# Substitutions in a minibinder against a helix-turn-helix regulator

The target is a helix-turn-helix transcriptional regulator from Acetobacteraceae.

Target sequence: MSPVSLLSIREVASRVGLSSGYLRKLVIAQKFPAPSHRFGPRAVRWLDSDLEAWLKKNASKRGGPKDDERNKE

Starting binder: MAAAAEGGEEGETRREWRYFLRFEDRVDRAARRSGSPRMAMRLFDEMNDLTEIMPARDAARRLLRKYRRRLSPEIRRALRRLIAQ

The predicted pose of the binder on its target:
């Protein structure tokens, strides 16, 4: 039973520092979590906990912009 | 979740988002041409809100009517082209 905190695309975009348009592109490309809830085809939401989990998982990949993935070449 | 078929709600969401992306691209280009980037950002914010409760084409139509003469001719043309197709 997780606390229900549903985020709109604007709220998600603000949290990750991206534009809503770019976020839409990432979701379409399956490079960002899909919305967890739909109140209609245009009214979609993300669980706050799902976003936080995704950010933690990807923070270790991007946590140190100078450490990992600097220049794999 | 990617549960719904393409004709379902997820498919409609993708089609609406693709329309929205065209809206952003055309309005951004028109705003750069007319030196009105703040109006474009306002339109993007309001599109996000309106598309929660109406199709993107209807939202664009409403914004064209609401701002009308406050929009540069370039932005008005971009909106009309998007709405007409």
């Amino acid at each position: 039973m997780s606390p229900v905190s549903l985020l709109s695309i604007r709220e998600v975009a603000s949290r990750v520092g991206l534009s809503s348009g770019y976020l839409r592109k990432l979701v379409i490309a399956q490079k960002f979590p899909a919305p967890s809830h739909r109140f209609g085809p245009r009214a979609v939401r993300w669980l706050d906990s799902d976003l936080e989990a995704w950010l933690k998982k990807n923070a270790s990949k991007r946590g140190g912009p100078k450490d990992d993935e600097r220049n794999k070449e | 979740m990617a549960a719904a078929a393409e004709g379902g709600e997820e498919g409609e969401t993708r089609r609406e988002w693709r329309y929205f992306l065209r809206f952003e691209d055309r309005v951004d280009r028109a705003a750069r041409r007319s030196g009105s980037p703040r109006m474009a950002m306002r339109l993007f914010d309001e599109m996000n809100d309106l598309t929660e409760i109406m199709p993107a084409r209807d939202a664009a139509r409403r914004l064209l009517r609401k701002y009308r003469r406050r929009l540069s001719p370039e932005i008005r043309r971009a909106l009309r082209r998007l709405i007409a197709q």

Every structure and binding effect described here is computed, and none has been measured.

## Step 1: Trp17Tyr, Ser34Thr, Asn48Asp

We model Trp17Tyr, Ser34Thr and Asn48Asp together, and they appear to impair binding severely. In the starting binder, Trp17 on helix 1 lies against the target's Arg24, Val27, Ile28 and Trp46. Asn48 on helix 2 hydrogen-bonds to target Ser20 and Arg24, while Ser34 has no stable contact. The variant cannot be placed reliably, and no single substitution can be blamed. The starting design remains the reference.

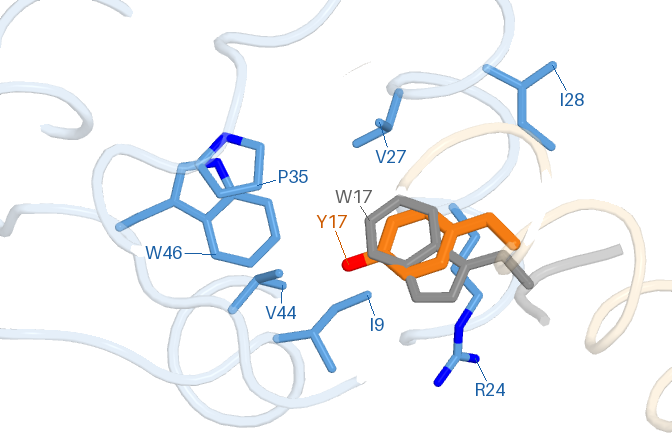
Trp17Tyr near target Arg24, Val27, Ile28 and Trp46, with the old side chain gray, the new one orange and the target blue. Only one of the repeated predictions is pictured each time, with dashes for its possible hydrogen bonds; the text goes by what most predictions agree on, which may be fewer bonds.

## Step 2: Asp45Tyr

The Asp45Tyr variant is predicted to bind better and becomes the reference. Asp45, on helix 2, only grazes target Arg10, whereas tyrosine rests against it and forms a hydrogen bond. An aromatic ring offers arginine a broad surface, which probably outweighs the loss of a salt bridge between binder Glu24 and target Arg24.

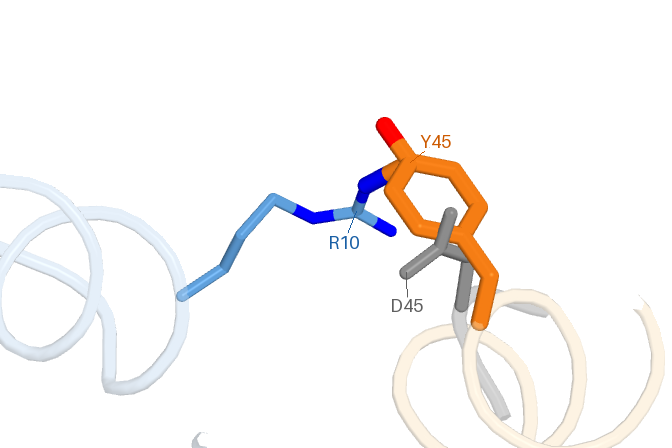
Asp45Tyr beside target Arg10.

## Step 3: Asn48Ile

With Asn48Ile, predicted binding moves downward. Isoleucine touches target Ser20, but its hydrocarbon side chain cannot replace asparagine's hydrogen bonds to Ser20 and Arg24. Binder Tyr45 also loses its hydrogen bond to target Arg10. This pocket seems to need a polar partner, and Asn48 stays.

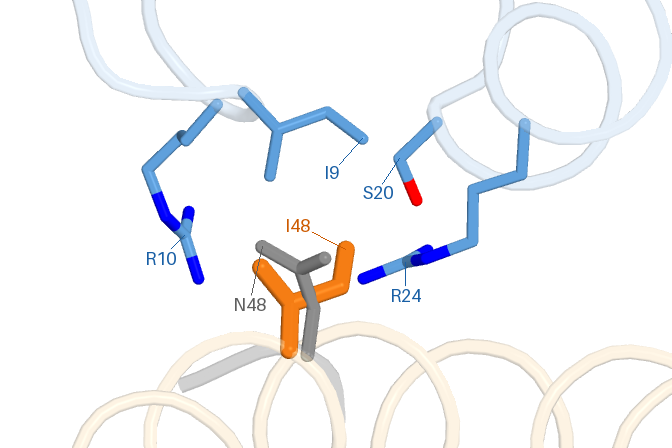
Asn48Ile among target Ile9, Arg10, Ser20 and Arg24.

## Step 4: Arg68Tyr

The binder is changed by Arg68Tyr, and weaker predicted binding follows. Neither side chain at this helix 3 position makes lasting contact with the target, so the contacts do not explain the loss. The reference keeps Arg68.

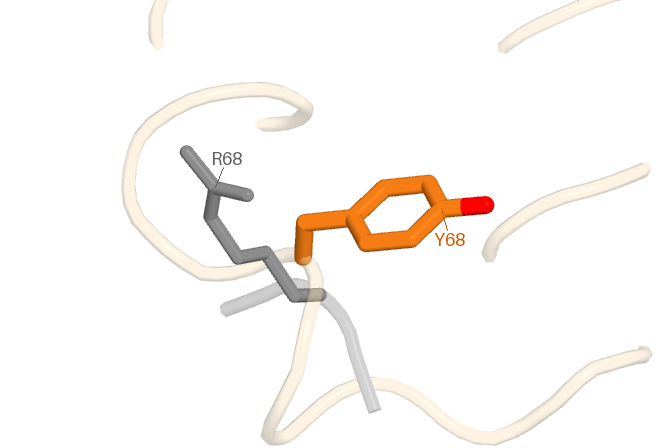
Arg68Tyr, with no target residue near enough to draw.

## Step 5: Phe23Met, Pro37Glu, Thr51Met

Carrying Phe23Met, Pro37Glu and Thr51Met, the binder is expected to engage the target more readily, and all three enter the reference. Positions 23 and 37 stay out of the interface. On helix 2, Thr51 only brushes target Arg24 and Arg42, while Met51 makes a backbone hydrogen bond to Arg42.

Elsewhere, binder Glu16 gains a salt bridge to target Arg42, Asn48 settles against target Arg10 and Glu52 against target Ala43, while Glu9 leaves target Pro41. This suggests a small reseating of the binder, for which no one substitution can take the credit.

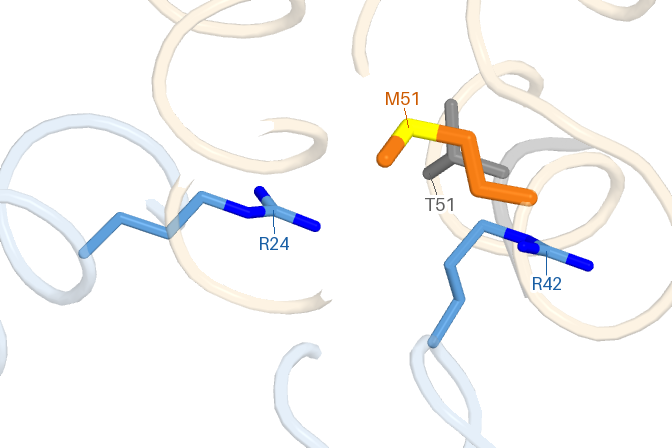
Thr51Met beside target Arg24 and Arg42.

## Step 6: Pro55Gln

Here we model Pro55Gln, which appears to weaken binding greatly. Pro55 sits in the loop after helix 2, just touching target Arg42, and the variant has no dependable docked position. So light a contact hardly accounts for this. More likely, proline's rigid backbone shapes the loop, where neighboring Met54 makes a backbone hydrogen bond to Arg42. Pro55 is retained.

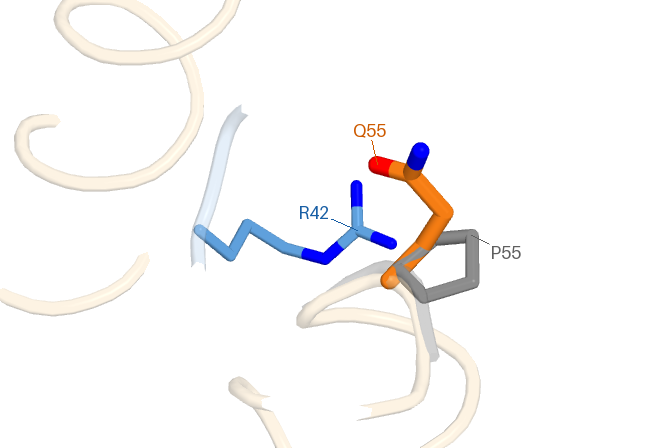
Pro55Gln near target Arg42, with the variant laid onto the earlier design's pose.

## Step 7: Glu16Leu, Trp17Gln, Asn48Gln

The variant with Glu16Leu, Trp17Gln and Asn48Gln is predicted to bind far worse and is dropped. Leucine cannot make Glu16's salt bridge to target Arg42. Glutamine at 17 offers the target's Val27, Ile28 and Trp46 much less nonpolar surface, and at 48 it lengthens a side chain already bonded to target Ser20 and Arg24. Any of these could contribute, and no convincing complex emerges to tell them apart.

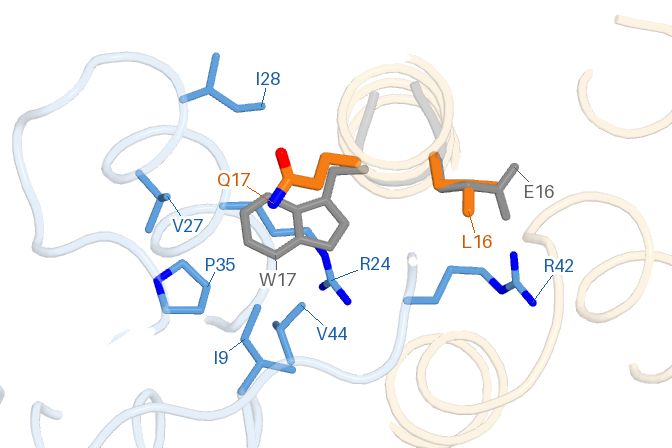
Trp17Gln and Glu16Leu near target Arg24, Val27, Ile28 and Arg42, with the variant laid onto the earlier design's pose.

## Step 8: Trp17Glu, Glu24Tyr, Asp49Trp

For Trp17Glu, Glu24Tyr and Asp49Trp together, the computed direction of binding is steeply downward. The set puts a charge on the largely nonpolar patch that Trp17 covers and removes the acid that pairs Asp49 with target Arg10. It also adds bulk at position 24, where glutamate skims target Ser19 and Gly21. The model finds no trustworthy placement, so these remain possible causes, and the reference stands.

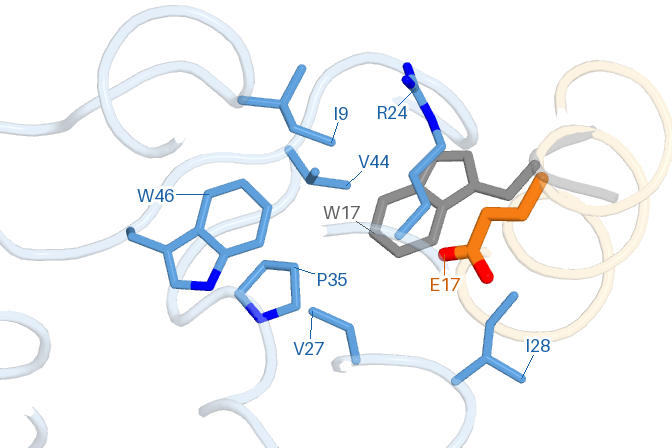
Trp17Glu near target Arg24, Val27, Ile28 and Trp46, with the variant laid onto the earlier design's pose.

## Step 9: Glu16Gln

Changing the binder by Glu16Gln lowers predicted binding. Glutamine is nearly the same shape as glutamate and still lies along target Arg42, but the salt bridge is gone, as is the one from binder Glu12 to the same arginine. Charge is therefore the likely contribution of Glu16, which is kept.

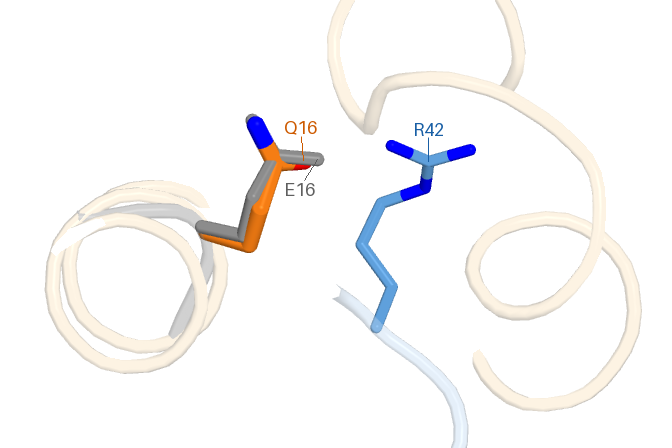
Glu16Gln beside target Arg42.

## Step 10: Phe20Ala

With Phe20Ala, the modeled binder holds the target less readily. The ring of Phe20, on helix 1, covers target Gly21 and Arg24, while alanine scarcely reaches Arg24. Glycine leaves room on a helix surface, and a large side chain is presumably needed to fill it. Phe20 stays.

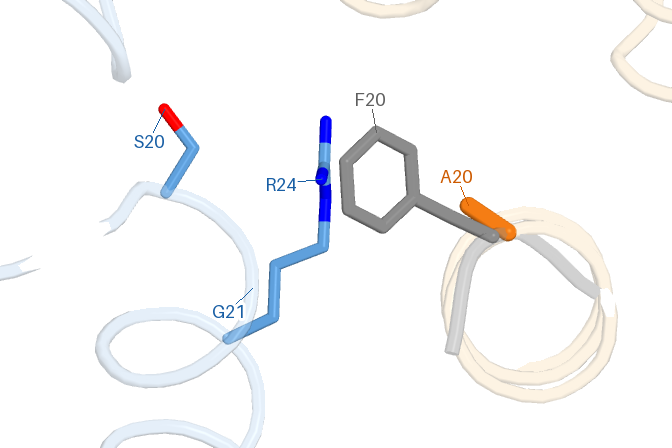
Phe20Ala opposite target Ser20, Gly21 and Arg24.

## Step 11: Glu16Asn, Trp17Leu, Asp49Asn

Modeled together, Glu16Asn, Trp17Leu and Asp49Asn appear to damage binding badly, and none is kept. The two asparagines neutralize the acids that pair with target Arg42 and Arg10, while leucine keeps position 17 hydrophobic but smaller. No binding arrangement is predicted with confidence. Step 9 suggests that losing the charge at 16 contributes, but the shares cannot be separated.

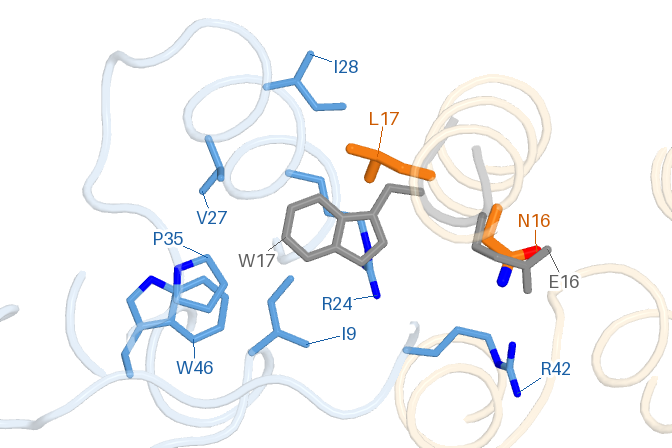
Trp17Leu and Glu16Asn near target Arg24, Val27, Ile28 and Arg42, with the variant laid onto the earlier design's pose.

## Step 12: Asn48Asp

The Asn48Asp variant binds better in the prediction and becomes the reference. Aspartate keeps the hydrogen bond to target Ser20 and turns the one to Arg24 into a salt bridge. Binder Tyr45 now hydrogen-bonds to target Arg10 through the backbone instead.

Adding charge without changing size seems to suit this pocket, which also fits the poor result with isoleucine. The same substitution is part of step 1, so the companions there, or the different background, probably explain that loss.

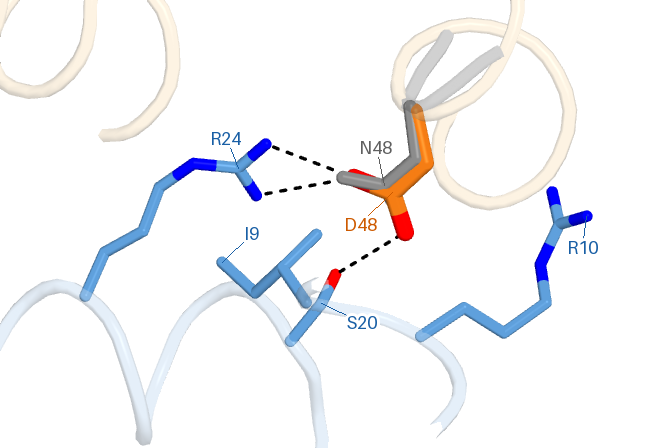
Asn48Asp among target Ile9, Arg10, Ser20 and Arg24.

## Step 13: Glu10Ala

Glu10Ala sends predicted binding sharply downward and is not kept. Both side chains, early in helix 1, make only glancing contact with target Arg38. Farther along the helix, Glu16 loses its packing against target Arg42, and Phe20 its packing against target Gly21. The local contact does not explain so large an effect, though longer-range attraction to this arginine-rich face may help position the helix.

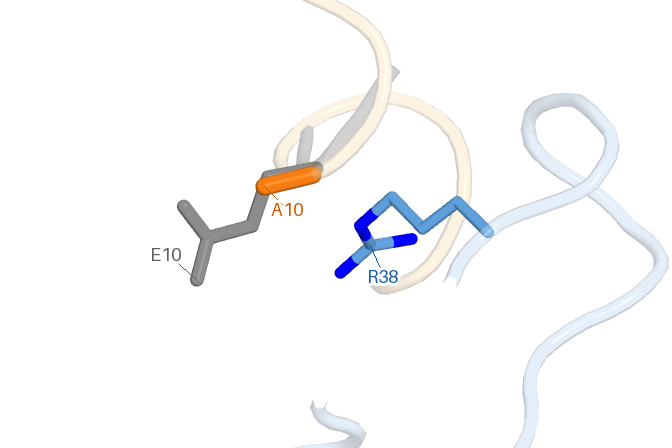
Glu10Ala near target Arg38.

## Step 14: Thr13Glu

The binder takes Thr13Glu, and the computed result is weaker binding. Thr13 hydrogen-bonds to target Arg38 and to the backbone of Pro41. Glutamate trades these bonds for a salt bridge to Arg38, and binder Glu10 gains one too. However, Glu12, Glu16 and Phe20 lose their packing against target Pro41, Arg42 and Gly21, respectively. The short hydroxyl side chain apparently seats helix 1 better than an extra charge does, so Thr13 remains.

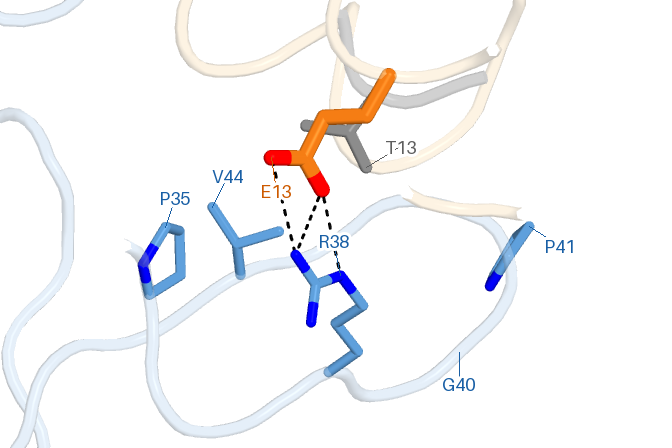
Thr13Glu among target Arg38, Gly40, Pro41 and Val44.

## Step 15: Trp17Asp

Bearing Trp17Asp, the binder is expected to bind less readily. In the reference, the indole spans target Arg24, Val27, Ile28, Val44 and Trp46. Aspartate still touches Arg24 and Ile28 and forms a salt bridge with the arginine, but gives up the rest. Binder Asp48 picks up target Ile9, while Glu16's packing and Met54's backbone bond to target Arg42 are lost.

The ion pair seems poor compensation for the nonpolar coverage, and Trp17 is kept. Still, this variant docks, so the earlier combined losses cannot simply be assigned to removing tryptophan.

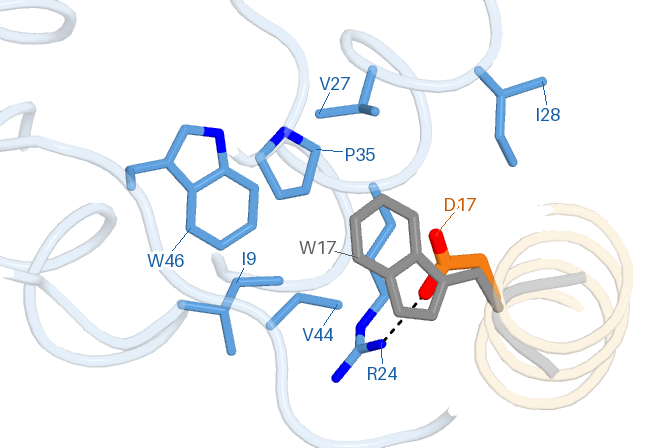
Trp17Asp among target Arg24, Val27, Ile28, Val44 and Trp46.

## Step 16: Arg14Asn

We model Arg14Asn, and it appears to leave binding about the same. Either side chain on helix 1 makes only marginal contact with target Ile28, so there is probably little to gain or lose. The reference keeps Arg14.

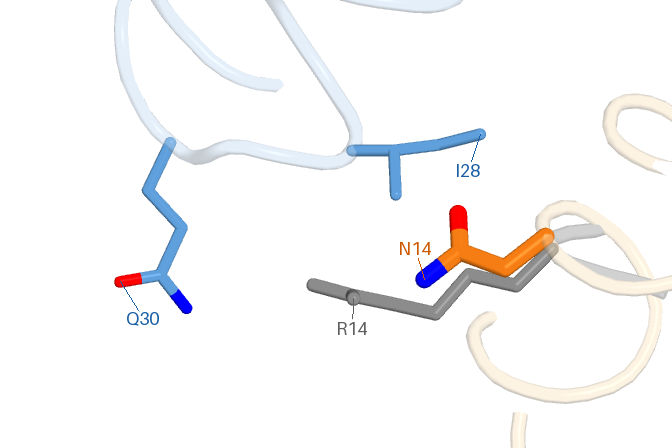
Arg14Asn near target Ile28 and Gln30.

## Step 17: Glu10Arg

The Glu10Arg variant is predicted to bind much worse and is set aside. Where glutamate grazes target Arg38, arginine presses against it, bringing two positive charges together. Binder Phe20 loses target Gly21, and Asp48 loses its hydrogen bond to target Ser20. Repulsion may contribute, but alanine also fares very poorly here, so the missing negative charge is the likelier common cause.

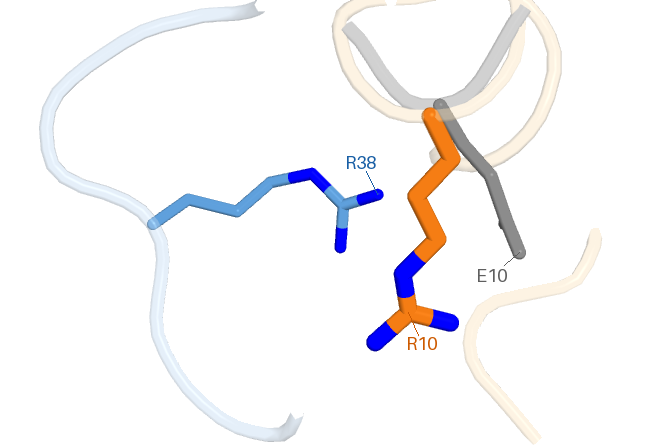
Glu10Arg beside target Arg38.

## Step 18: Pro55Gln

For Pro55Gln, now on the reference containing Asp48, predicted binding falls steeply. This time a complex is modeled, in which proline's packing against target Arg42 dwindles to a faint touch from glutamine. The agreement with step 6 supports a role for proline in shaping the loop against this arginine, and it stays.

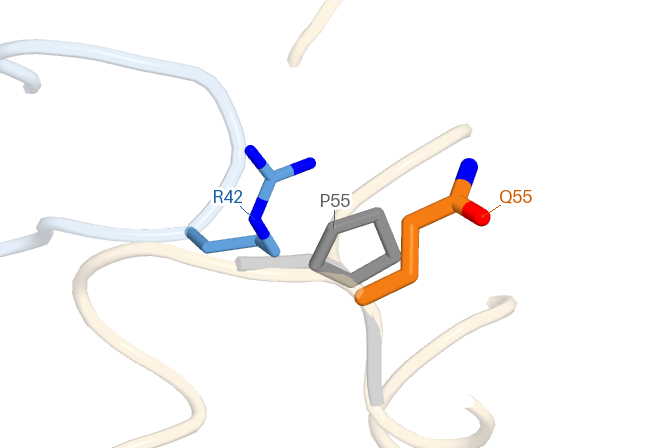
Pro55Gln beside target Arg42.

## Step 19: Glu9Asp, Leu21Tyr, Pro55Arg

The binder is changed by Glu9Asp, Leu21Tyr and Pro55Arg, and a large predicted loss follows. In the reference, Glu9 lies against target Arg38 and Gly40, Leu21 against target Gly21 and Lys25, and Pro55 against target Arg42. The variant has no credible bound position and is discarded. Replacing proline is a plausible cause given the glutamine results, but the shorter acid and the bulkier ring are not tested alone.

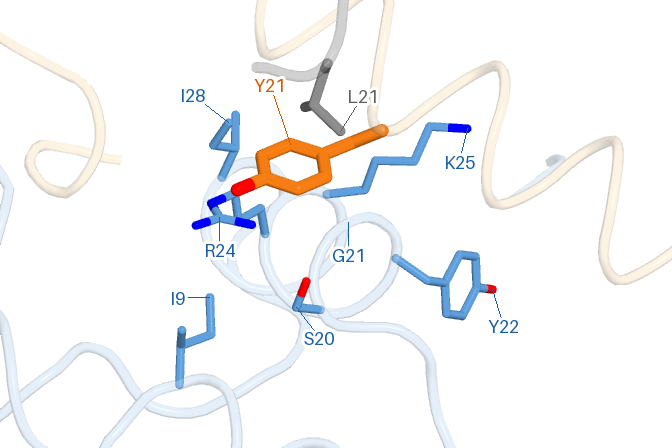
Leu21Tyr near target Gly21, Arg24 and Lys25, with the variant laid onto the earlier design's pose.

## The best design

The best design is the reference from step 12, carrying Phe23Met, Pro37Glu, Asp45Tyr, Asn48Asp and Thr51Met. It is predicted to bind far better than the starting binder, and its interface is modeled with confidence.

Final sequence: MAAAAEGGEEGETRREWRYFLRMEDRVDRAARRSGSERMAMRLFYEMDDLMEIMPARDAARRLLRKYRRRLSPEIRRALRRLIAQ

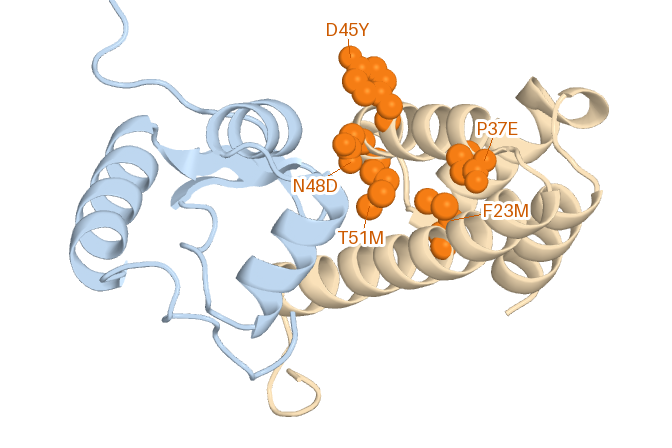
The whole final complex, with the target pale blue, the binder pale orange and the side chains that differ from the start as orange spheres.

## What this target wants from a binder

The predictions favor a binder that covers a nonpolar patch and meets the surrounding arginines with well-placed acids. On helix 1, that means a large aromatic at 17, where tryptophan spans target Arg24, Val27, Ile28, Val44 and Trp46, and another at 20, over target Gly21. Leu21 extends this surface toward target Lys25. Glu12 and Glu16 face target Arg42, Glu10 lies near target Arg38, and the small polar Thr13 bonds to Arg38 and the Pro41 backbone.

On helix 2, the models prefer tyrosine at 45 against target Arg10 and aspartate at 48 between target Ser20 and Arg24. Asp49 and Glu52 pair with target Arg10 and Arg45, though neither is tested alone. In the following loop, proline is favored at 55, beside Met54's backbone bond to target Arg42.

The predictions argue against removing the charge at 10 or 16, shrinking the aromatics, placing a hydrophobe at 48 or replacing Pro55. They also discourage adding acids indiscriminately: at 13 and 17, a new salt bridge comes with lost packing and weaker predicted binding.